# Substitutions in a minibinder directed at a bacterial cupin

The starting design was a helical minibinder of 83 residues, modelled against strands and loops of a bacterial cupin type-2 domain-containing protein. Every structure and every effect on binding described here came from computation, not experiment.

Target sequence: MSVLDLSKTPVHLGLGATVLPQPPHDGSMEWYQRYGAAHADDGAEGRLVAVHSFDADWATWEVHPNGEELVYIISGKMTLIQDIDGEHREVQMAAGEAAINPRGVWHTAKVVEPVTALFITAGEGTRNEVR

Starting design: RKYSAQFAGKTGKEVLRQAYRMIMEDPEEGFDFLREYAELDVEDPEERAELLAAIDDTERKFANGEGYLPPQFSAIYELLERQ

Predicted complex (target, then binder):
């Protein structure tokens, strides 16, 4: 049995109800390219589980065109902003609360207190754009 | 003066949007693009120095794979929003 630090070792939820620790996350585009290639056969049903910490507003909008994303706040406070049909919907989130980023919805975050959050993402085709 | 023609008519945010796309393909080129913008188009010396410092700090973090990407450009974003 091993204990995982999800902030360093993400987990892939794969077909066949598998739970697969990944190589340590280094933040690089190459890491995501290798991850995607290694799990391509799972397609949109594969999900990446990761924990991230941040203390600054996001500079980008992000979209997951091929699946939904669960965002769960472990600690801190943020405002999640979703662009739905040109209207910004804002939701305040604190520890113990979760929100869903729907398929194809551009979203961003503004930080109220430094955040640590868990993300469960169907990340195939994810795009980012400066706000 | 490699990129200066590309700054014409752009707001600071539009410059950052272009730089971001460049960085995702070639980080050295994208960060050099931002530095040239700071050096040529940001006239106030204090604002220019602040922006150049933010660019250098961001590039170091990006190159080292430090942290979570969406907020990584926030310091640059806030400074360029004023341009």
């Amino acid at each position: 049995m091993s204990v995982l630090d999800l902030s360093k070792t993400p987990v892939h939820l794969g077909l066949g109800a598998t739970v697969l620790p990944q190589p340590p996350h280094d933040g690089s585009m190459e890491w995501y390219q290798r991850y995607g290639a290694a799990h391509a056969d799972d397609g949109a049903e594969g999900r990446l589980v990761a924990v991230h910490s941040f203390d600054a507003d996001w500079a980008t909008w992000e979209v997951h065109p091929n699946g939904e994303e669960l965002v769960y706040i472990i600690s801190g406070k943020m405002t999640l902003i979703q662009d739905i049909d040109g209207e910004h919907r804002e939701v305040q989130m604190a520890a113990g609360e979760a929100a869903i980023n729907p398929r194809g919805v551009w979203h961003t975050a503004k930080v109220v207190e430094p955040v640590t959050a868990l993300f469960i993402t169907a990340g195939e085709g994810t795009r980012n754009e400066v706000r | 003066r490699k990129y200066s023609a590309q700054f014409a008519g752009k707001t600071g945010k539009e410059v950052l949007r272009q730089a971001y796309r460049m960085i995702m393909e070639d980080p050295e080129e994208g960060f050099d693009f931002l530095r040239e913008y700071a050096e040529l188009d940001v006239e106030d010396p204090e604002e220019r120095a602040e922006l150049l410092a933010a660019i250098d700090d961001t590039e170091r973090k990006f190159a080292n794979g430090e942290g979570y990407l969406p907020p990584q450009f926030s310091a640059i974003y806030e400074l360029l929003e004023r341009q």

On binder helix 1, Leu16, Arg17 and Tyr20 gathered around target Val130, with Tyr20 also reaching target Thr60 and Asn128. Binder Tyr68, in a loop, lay against target His52, Phe54, Trp58 and Phe119. On helix 4, Pro70 and Pro71 met target Trp58, while Pro70 and Ser74 hydrogen-bonded to the target backbone at Ala59 and Asp57, respectively. Binder Tyr77 rested on target Ala59, Val130 and Arg131.

## Trial 1. Binder positions 65, 74 and 77

Substituting Gly65 to His, Ser74 to Leu and Tyr77 to Glu was predicted to be highly detrimental to binding. No reliable complex emerged. Leucine could not supply serine's hydrogen bond to target Asp57, and glutamate replaced a ring beside target Val130 with a charge, but the individual effects could not be separated.

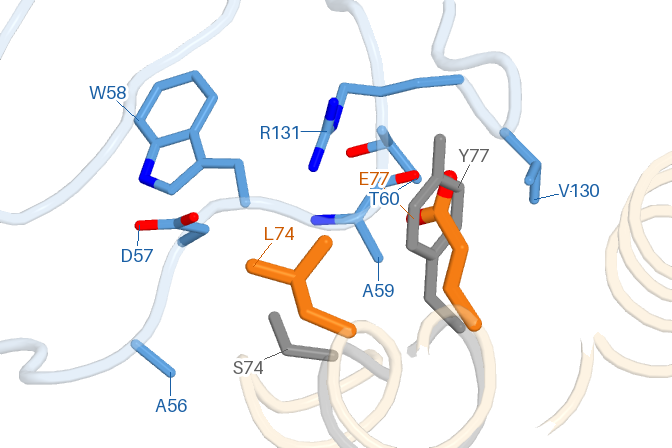
Tyr77 to Glu and Ser74 to Leu, overlaid on the earlier pose near target Asp57, Ala59 and Val130, with old side chains gray, new ones orange and target residues blue. In every panel, a dashed line is a polar contact in that particular model; the text counts only contacts that most of the models share.

## Trial 2. Binder positions 68, 70 and 77

After Tyr68 to Glu, Pro70 to Phe and Tyr77 to Gln, predicted binding deteriorated sharply. The binder could not be placed with confidence. Both tyrosines had covered largely nonpolar surface, which glutamate and glutamine probably suited poorly, and phenylalanine may not have fitted proline's place against target Trp58.

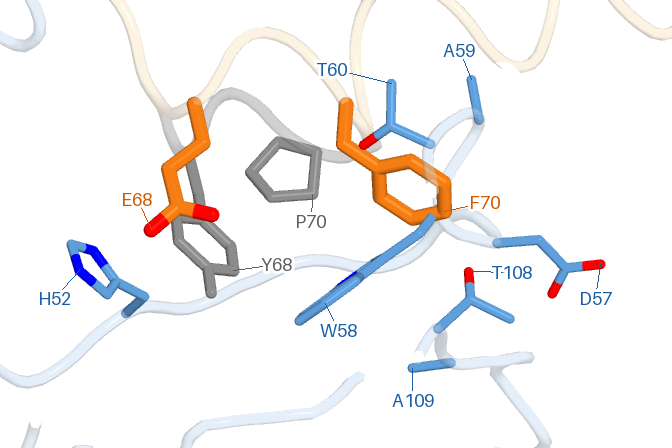
Pro70 to Phe and Tyr68 to Glu, overlaid on the earlier pose near target His52, Trp58 and Ala59.

## Trial 3. Binder position 20

Carrying Tyr20 to Phe, the design was predicted to bind more strongly, and it became the current lead. The ring still met target Thr60, Asn128 and Val130, suggesting that the hydroxyl was dispensable and perhaps costly to bury. Elsewhere, binder Leu69 gained contact with target Asn128, while binder Pro71 lost target Ala56.

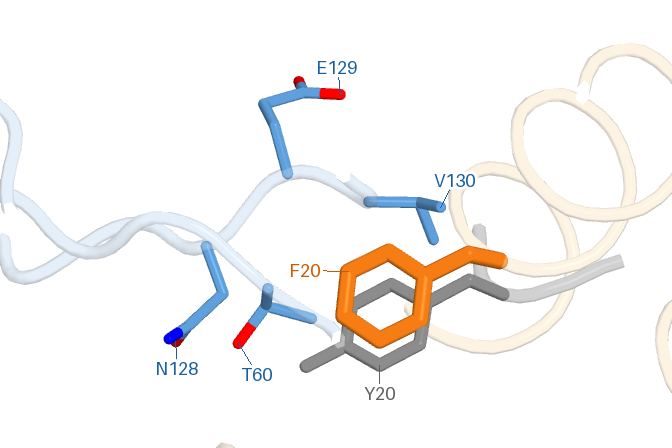
Tyr20 to Phe beside target Thr60, Asn128 and Val130.

## Trial 4. Binder position 20

The computed verdict on Phe20 to Trp was much worse binding. Tryptophan kept contact with target Thr60 and Val130 but exchanged packing against target Asn128 for a hydrogen bond to its backbone. Binder Leu69 also lost that residue, so the larger ring may have disturbed a close fit.

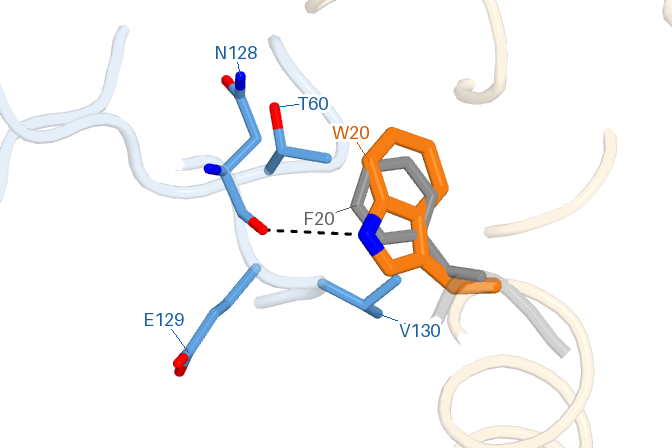
Phe20 to Trp beside target Thr60, Asn128 and Val130.

## Trial 5. Binder position 73

Phe73 to Val rendered the binder far less potent than the current lead, as modelled. Phenylalanine had only grazed target Ala59, yet the variant had no dependable pose. Direct contacts did not explain this; the ring may have supported the binder's own fold.

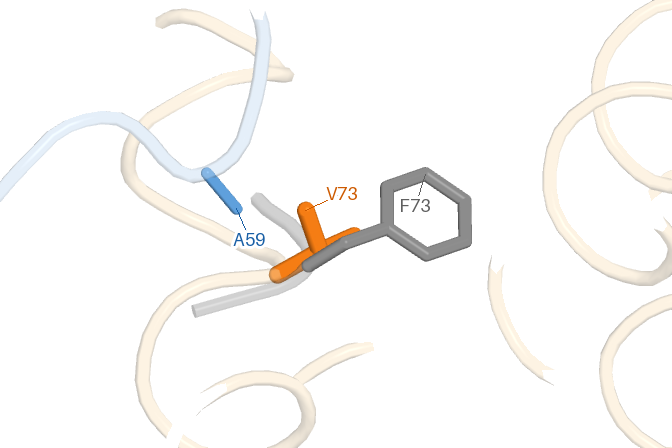
Phe73 to Val beside target Ala59.

## Trial 6. Binder positions 17, 21 and 71

In predicted binding, Arg17 to Trp, Arg21 to Val and Pro71 to Lys made the design markedly inferior to the current lead. Its placement was uncertain. Binder Arg17 had hydrogen-bonded to the backbone of target Arg131, binder Arg21 had formed a salt bridge with target Glu129, and the proline had met target Phe54 and Trp58. No single substitution could be blamed.

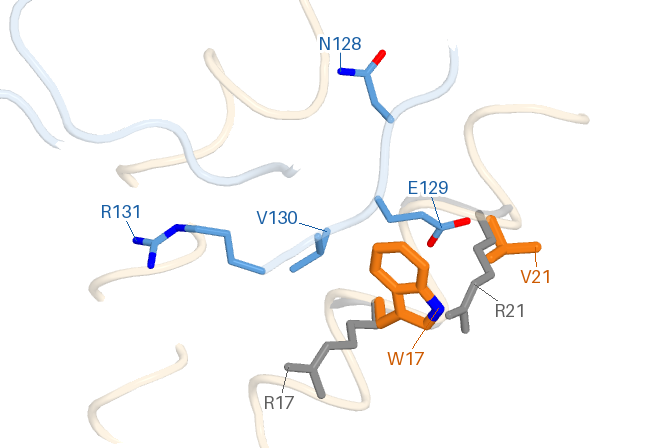
Arg17 to Trp and Arg21 to Val, overlaid on the earlier pose near target Glu129, Val130 and Arg131.

## Trial 7. Binder positions 21, 70 and 74

Together, Arg21 to Asn, Pro70 to Val and Ser74 to Met were predicted to harm binding severely. They removed the charge facing target Glu129, the rigid ring against target Trp58 and the hydroxyl bonded to target Asp57. Without a trustworthy pose, the importance of each remained unclear.

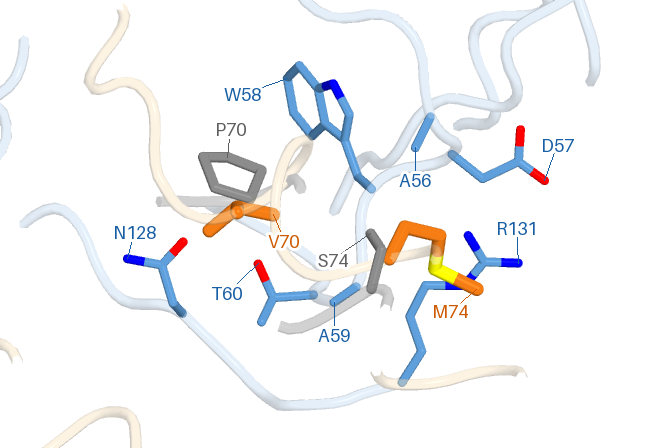
Pro70 to Val and Ser74 to Met near target Asp57, Trp58 and Ala59.

## Trial 8. Binder positions 28, 71 and 78

After Glu28 to Asp, Pro71 to Thr and Glu78 to Asp, computed binding improved, and all three joined Phe20 in the current lead. Threonine retained target Phe54 and Trp58 and also reached target Ala56, whereas neither acidic position touched the target steadily before or after. Threonine was thus a plausible contributor, though never tested alone.

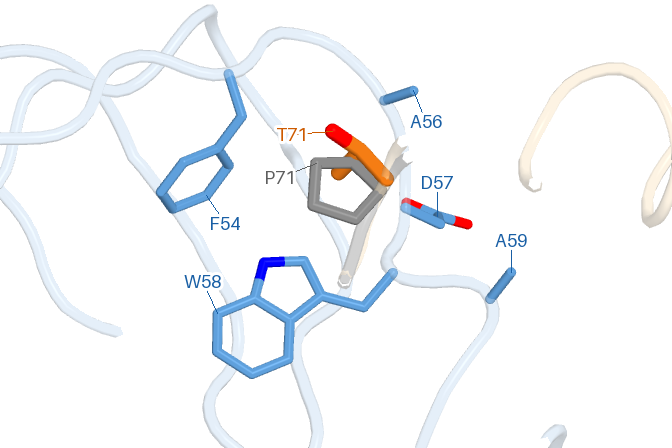
Pro71 to Thr beside target Phe54, Ala56 and Trp58.

## Trial 9. Binder positions 68, 69 and 77

With Tyr68 to Gly, Leu69 to Tyr and Tyr77 to Arg, the design was expected to bind far more weakly than the current lead. No convincing arrangement was found. Glycine left no side chain to cover target His52, Phe54 and Trp58, tyrosine added bulk where leucine had met target Asn128, and arginine risked repelling target Arg131.

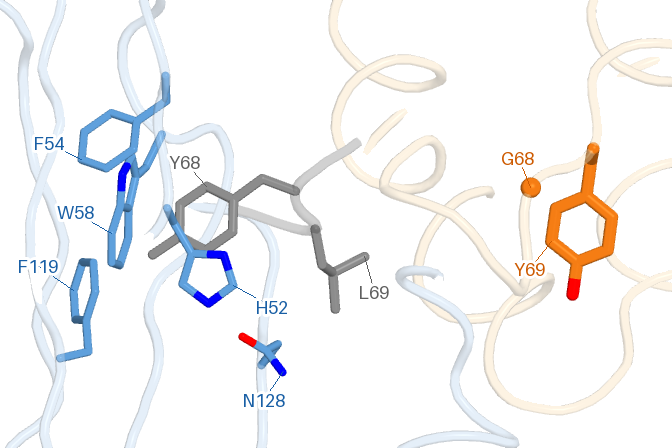
Tyr68 to Gly and Leu69 to Tyr, overlaid on the earlier pose near target His52, Phe54, Trp58 and Asn128.

## Trial 10. Binder position 21

In a word, the predicted effect of Arg21 to Lys was neutral, and the current lead kept arginine. Lysine made no persistent target contact, so the lost salt bridge to target Glu129 probably contributed little, as is common for ion pairs exposed to water.

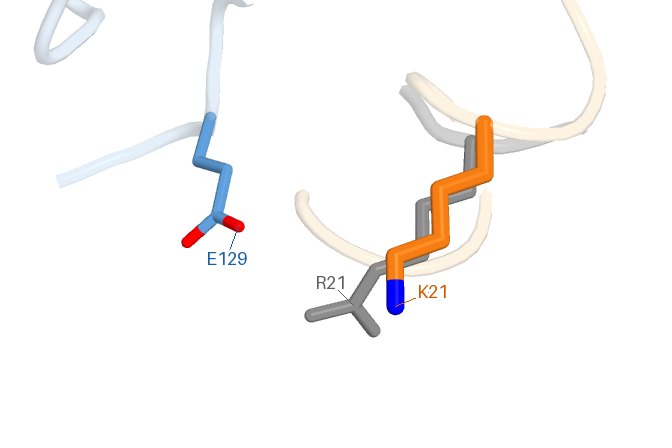
Arg21 to Lys near target Glu129.

## Trial 11. Binder position 77

Tyr77 to Arg left the binder with much lower predicted potency. Arginine still met target Ala59 and hydrogen-bonded to target Arg131, but it lost target Val130 and brought two positive charges together. Binder Arg17 also lost its hydrogen bond to target Arg131, although binder Ser74 gained one to target Ala59. Poorer packing and repulsion probably outweighed that gain.

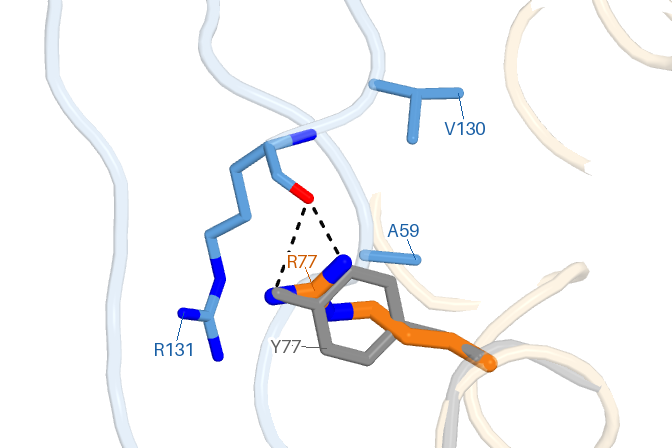
Tyr77 to Arg beside target Ala59, Val130 and Arg131.

## Trial 12. Binder positions 13, 20 and 21

Lys13 to Arg, Phe20 to Lys and Arg21 to Met made the design far inferior in computed binding. The complex could not be modelled reliably. Binder Lys13 had only brushed target Arg131 and the salt bridge had seemed dispensable, leaving the replacement of a ring by a charge beside target Val130 as the likeliest, though unproven, cause.

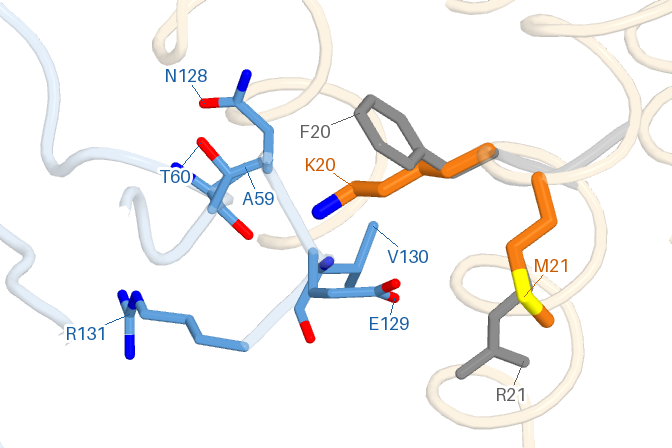
Phe20 to Lys and Arg21 to Met, overlaid on the earlier pose near target Thr60, Glu129 and Val130.

## Trial 13. Binder positions 16, 65 and 69

Applied to the current lead, Leu16 to Asn, Gly65 to Ser and Leu69 to Thr were predicted to be very damaging. No secure pose resulted. More polar residues replaced the leucines against target Val130 and Asn128, possibly weakening packing, while serine may have altered the binder loop that skirted target Asp26, Gly27 and Ser28.

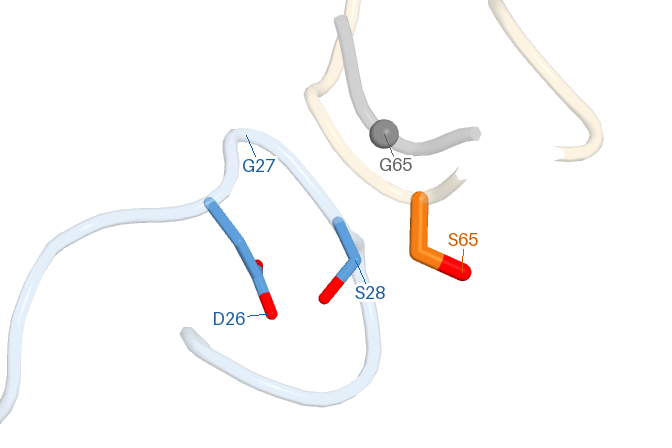
Gly65 to Ser, overlaid on the earlier pose near target Asp26, Gly27 and Ser28.

## Trial 14. Binder positions 13, 41 and 72

Following Lys13 to Leu, Asp41 to Ser and Gln72 to Met, modelled binding improved, and this variant became the current lead. Lysine's marginal contact with target Arg131 disappeared, and none of the new residues engaged the target steadily. The contacts therefore left the gain unexplained.

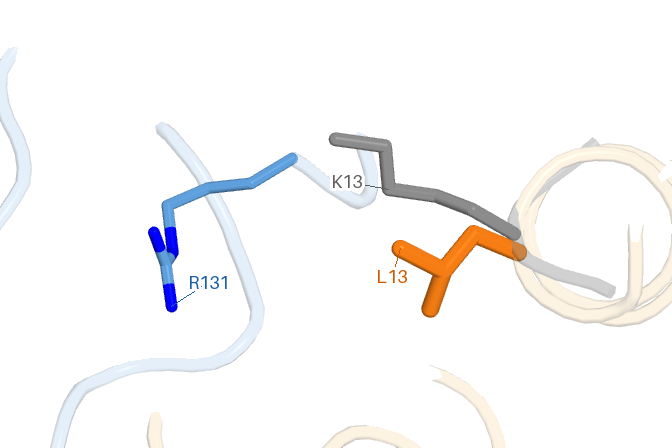
Lys13 to Leu near target Arg131.

## Trial 15. Binder positions 20, 21 and 66

Carrying Phe20 to Gln, Arg21 to Lys and Glu66 to Trp, the design was predicted to be a much weaker binder. Glutamine touched target Val130 and hydrogen-bonded to its backbone, but gave up the ring's contacts with target Thr60, Asn128 and Glu129. Lysine again lost the salt bridge, and binder position 66 still scarcely reached target Asp26, so suspicion fell mainly on the missing ring.

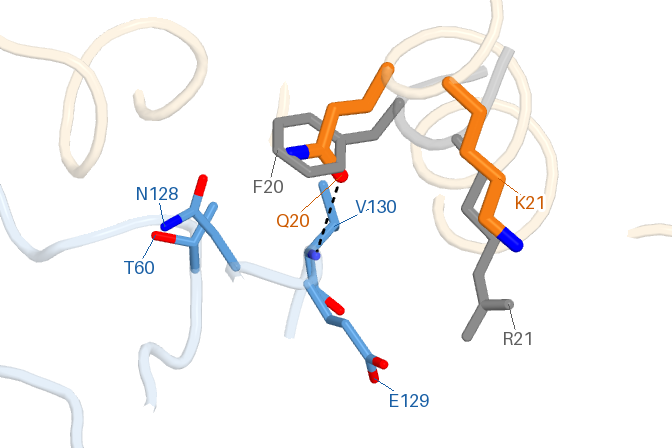
Phe20 to Gln and Arg21 to Lys near target Thr60, Asn128, Glu129 and Val130.

## Trial 16. Binder positions 16, 21 and 64

For Leu16 to Phe, Arg21 to Lys and Asn64 to His, the prediction was, in short, worse. Phenylalanine retained contact with target Val130, histidine remained peripheral near target Asp26, and the salt bridge was lost. Since lysine alone had been neutral in an earlier design, the contacts offered no clear explanation.

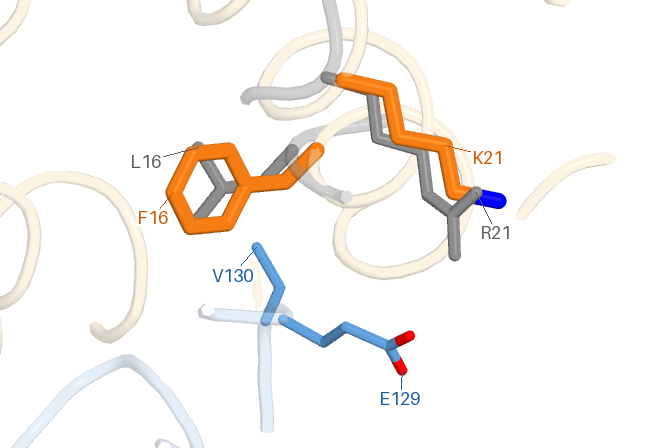
Leu16 to Phe and Arg21 to Lys near target Glu129 and Val130.

## Trial 17. Binder positions 20, 68 and 73

Phe20 to Met, Tyr68 to Pro and Phe73 to Trp were expected to render the binder far less potent. Methionine kept only target Val130, proline merely grazed target Ser53 and Phe54, and tryptophan stayed marginal at target Ala59. Binder Met24 gained target Met29, while binder Arg21 lost its salt bridge. Reduced packing at positions 20 and 68 plausibly drove the decline.

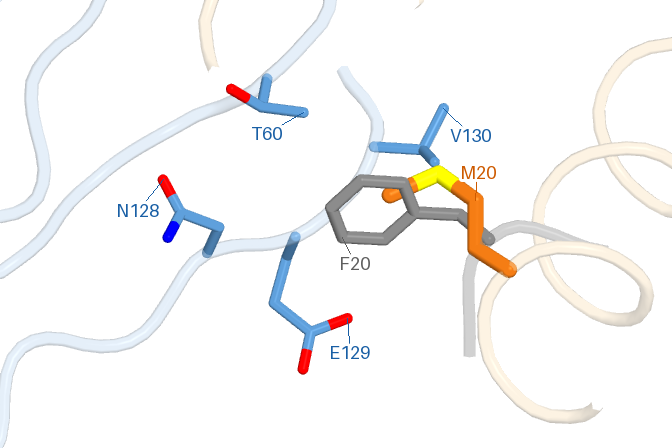
Phe20 to Met near target Thr60, Asn128, Glu129 and Val130.

## The final design and what the target favors

The best design arose in trial 14 and was predicted to bind far better than the start. It carried Lys13 to Leu, Tyr20 to Phe, Glu28 to Asp, Asp41 to Ser, Pro71 to Thr, Gln72 to Met and Glu78 to Asp, and its interface was modelled with confidence.

Final design: RKYSAQFAGKTGLEVLRQAFRMIMEDPDEGFDFLREYAELSVEDPEERAELLAAIDDTERKFANGEGYLPTMFSAIYDLLERQ

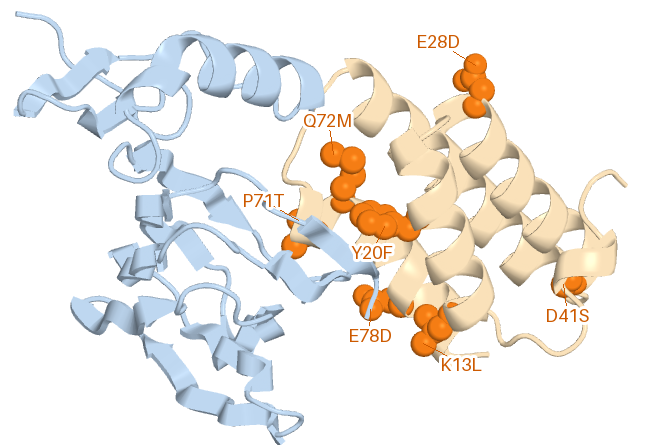
The final complex, with the target pale blue, the binder pale orange and side chains differing from the start as orange spheres.

The predictions favored covering two target patches. Around target Val130, they preferred phenylalanine at binder position 20 and tyrosine at 77, accompanied by Leu16 and Arg17. At target His52, Phe54 and Trp58, they favored binder Tyr68 with compact Pro70 and Thr71, and Ser74 hydrogen-bonding to the backbone nearby, although these positions were only changed in combinations.

The predictions argued against tryptophan at binder position 20, and probably against flexible or polar side chains there. They also disfavored arginine at 77, beside target Arg131, and shrinking binder Phe73 to valine despite its slight contact. Overall, well-fitted aromatic packing appeared to matter more than the salt bridge to target Glu129.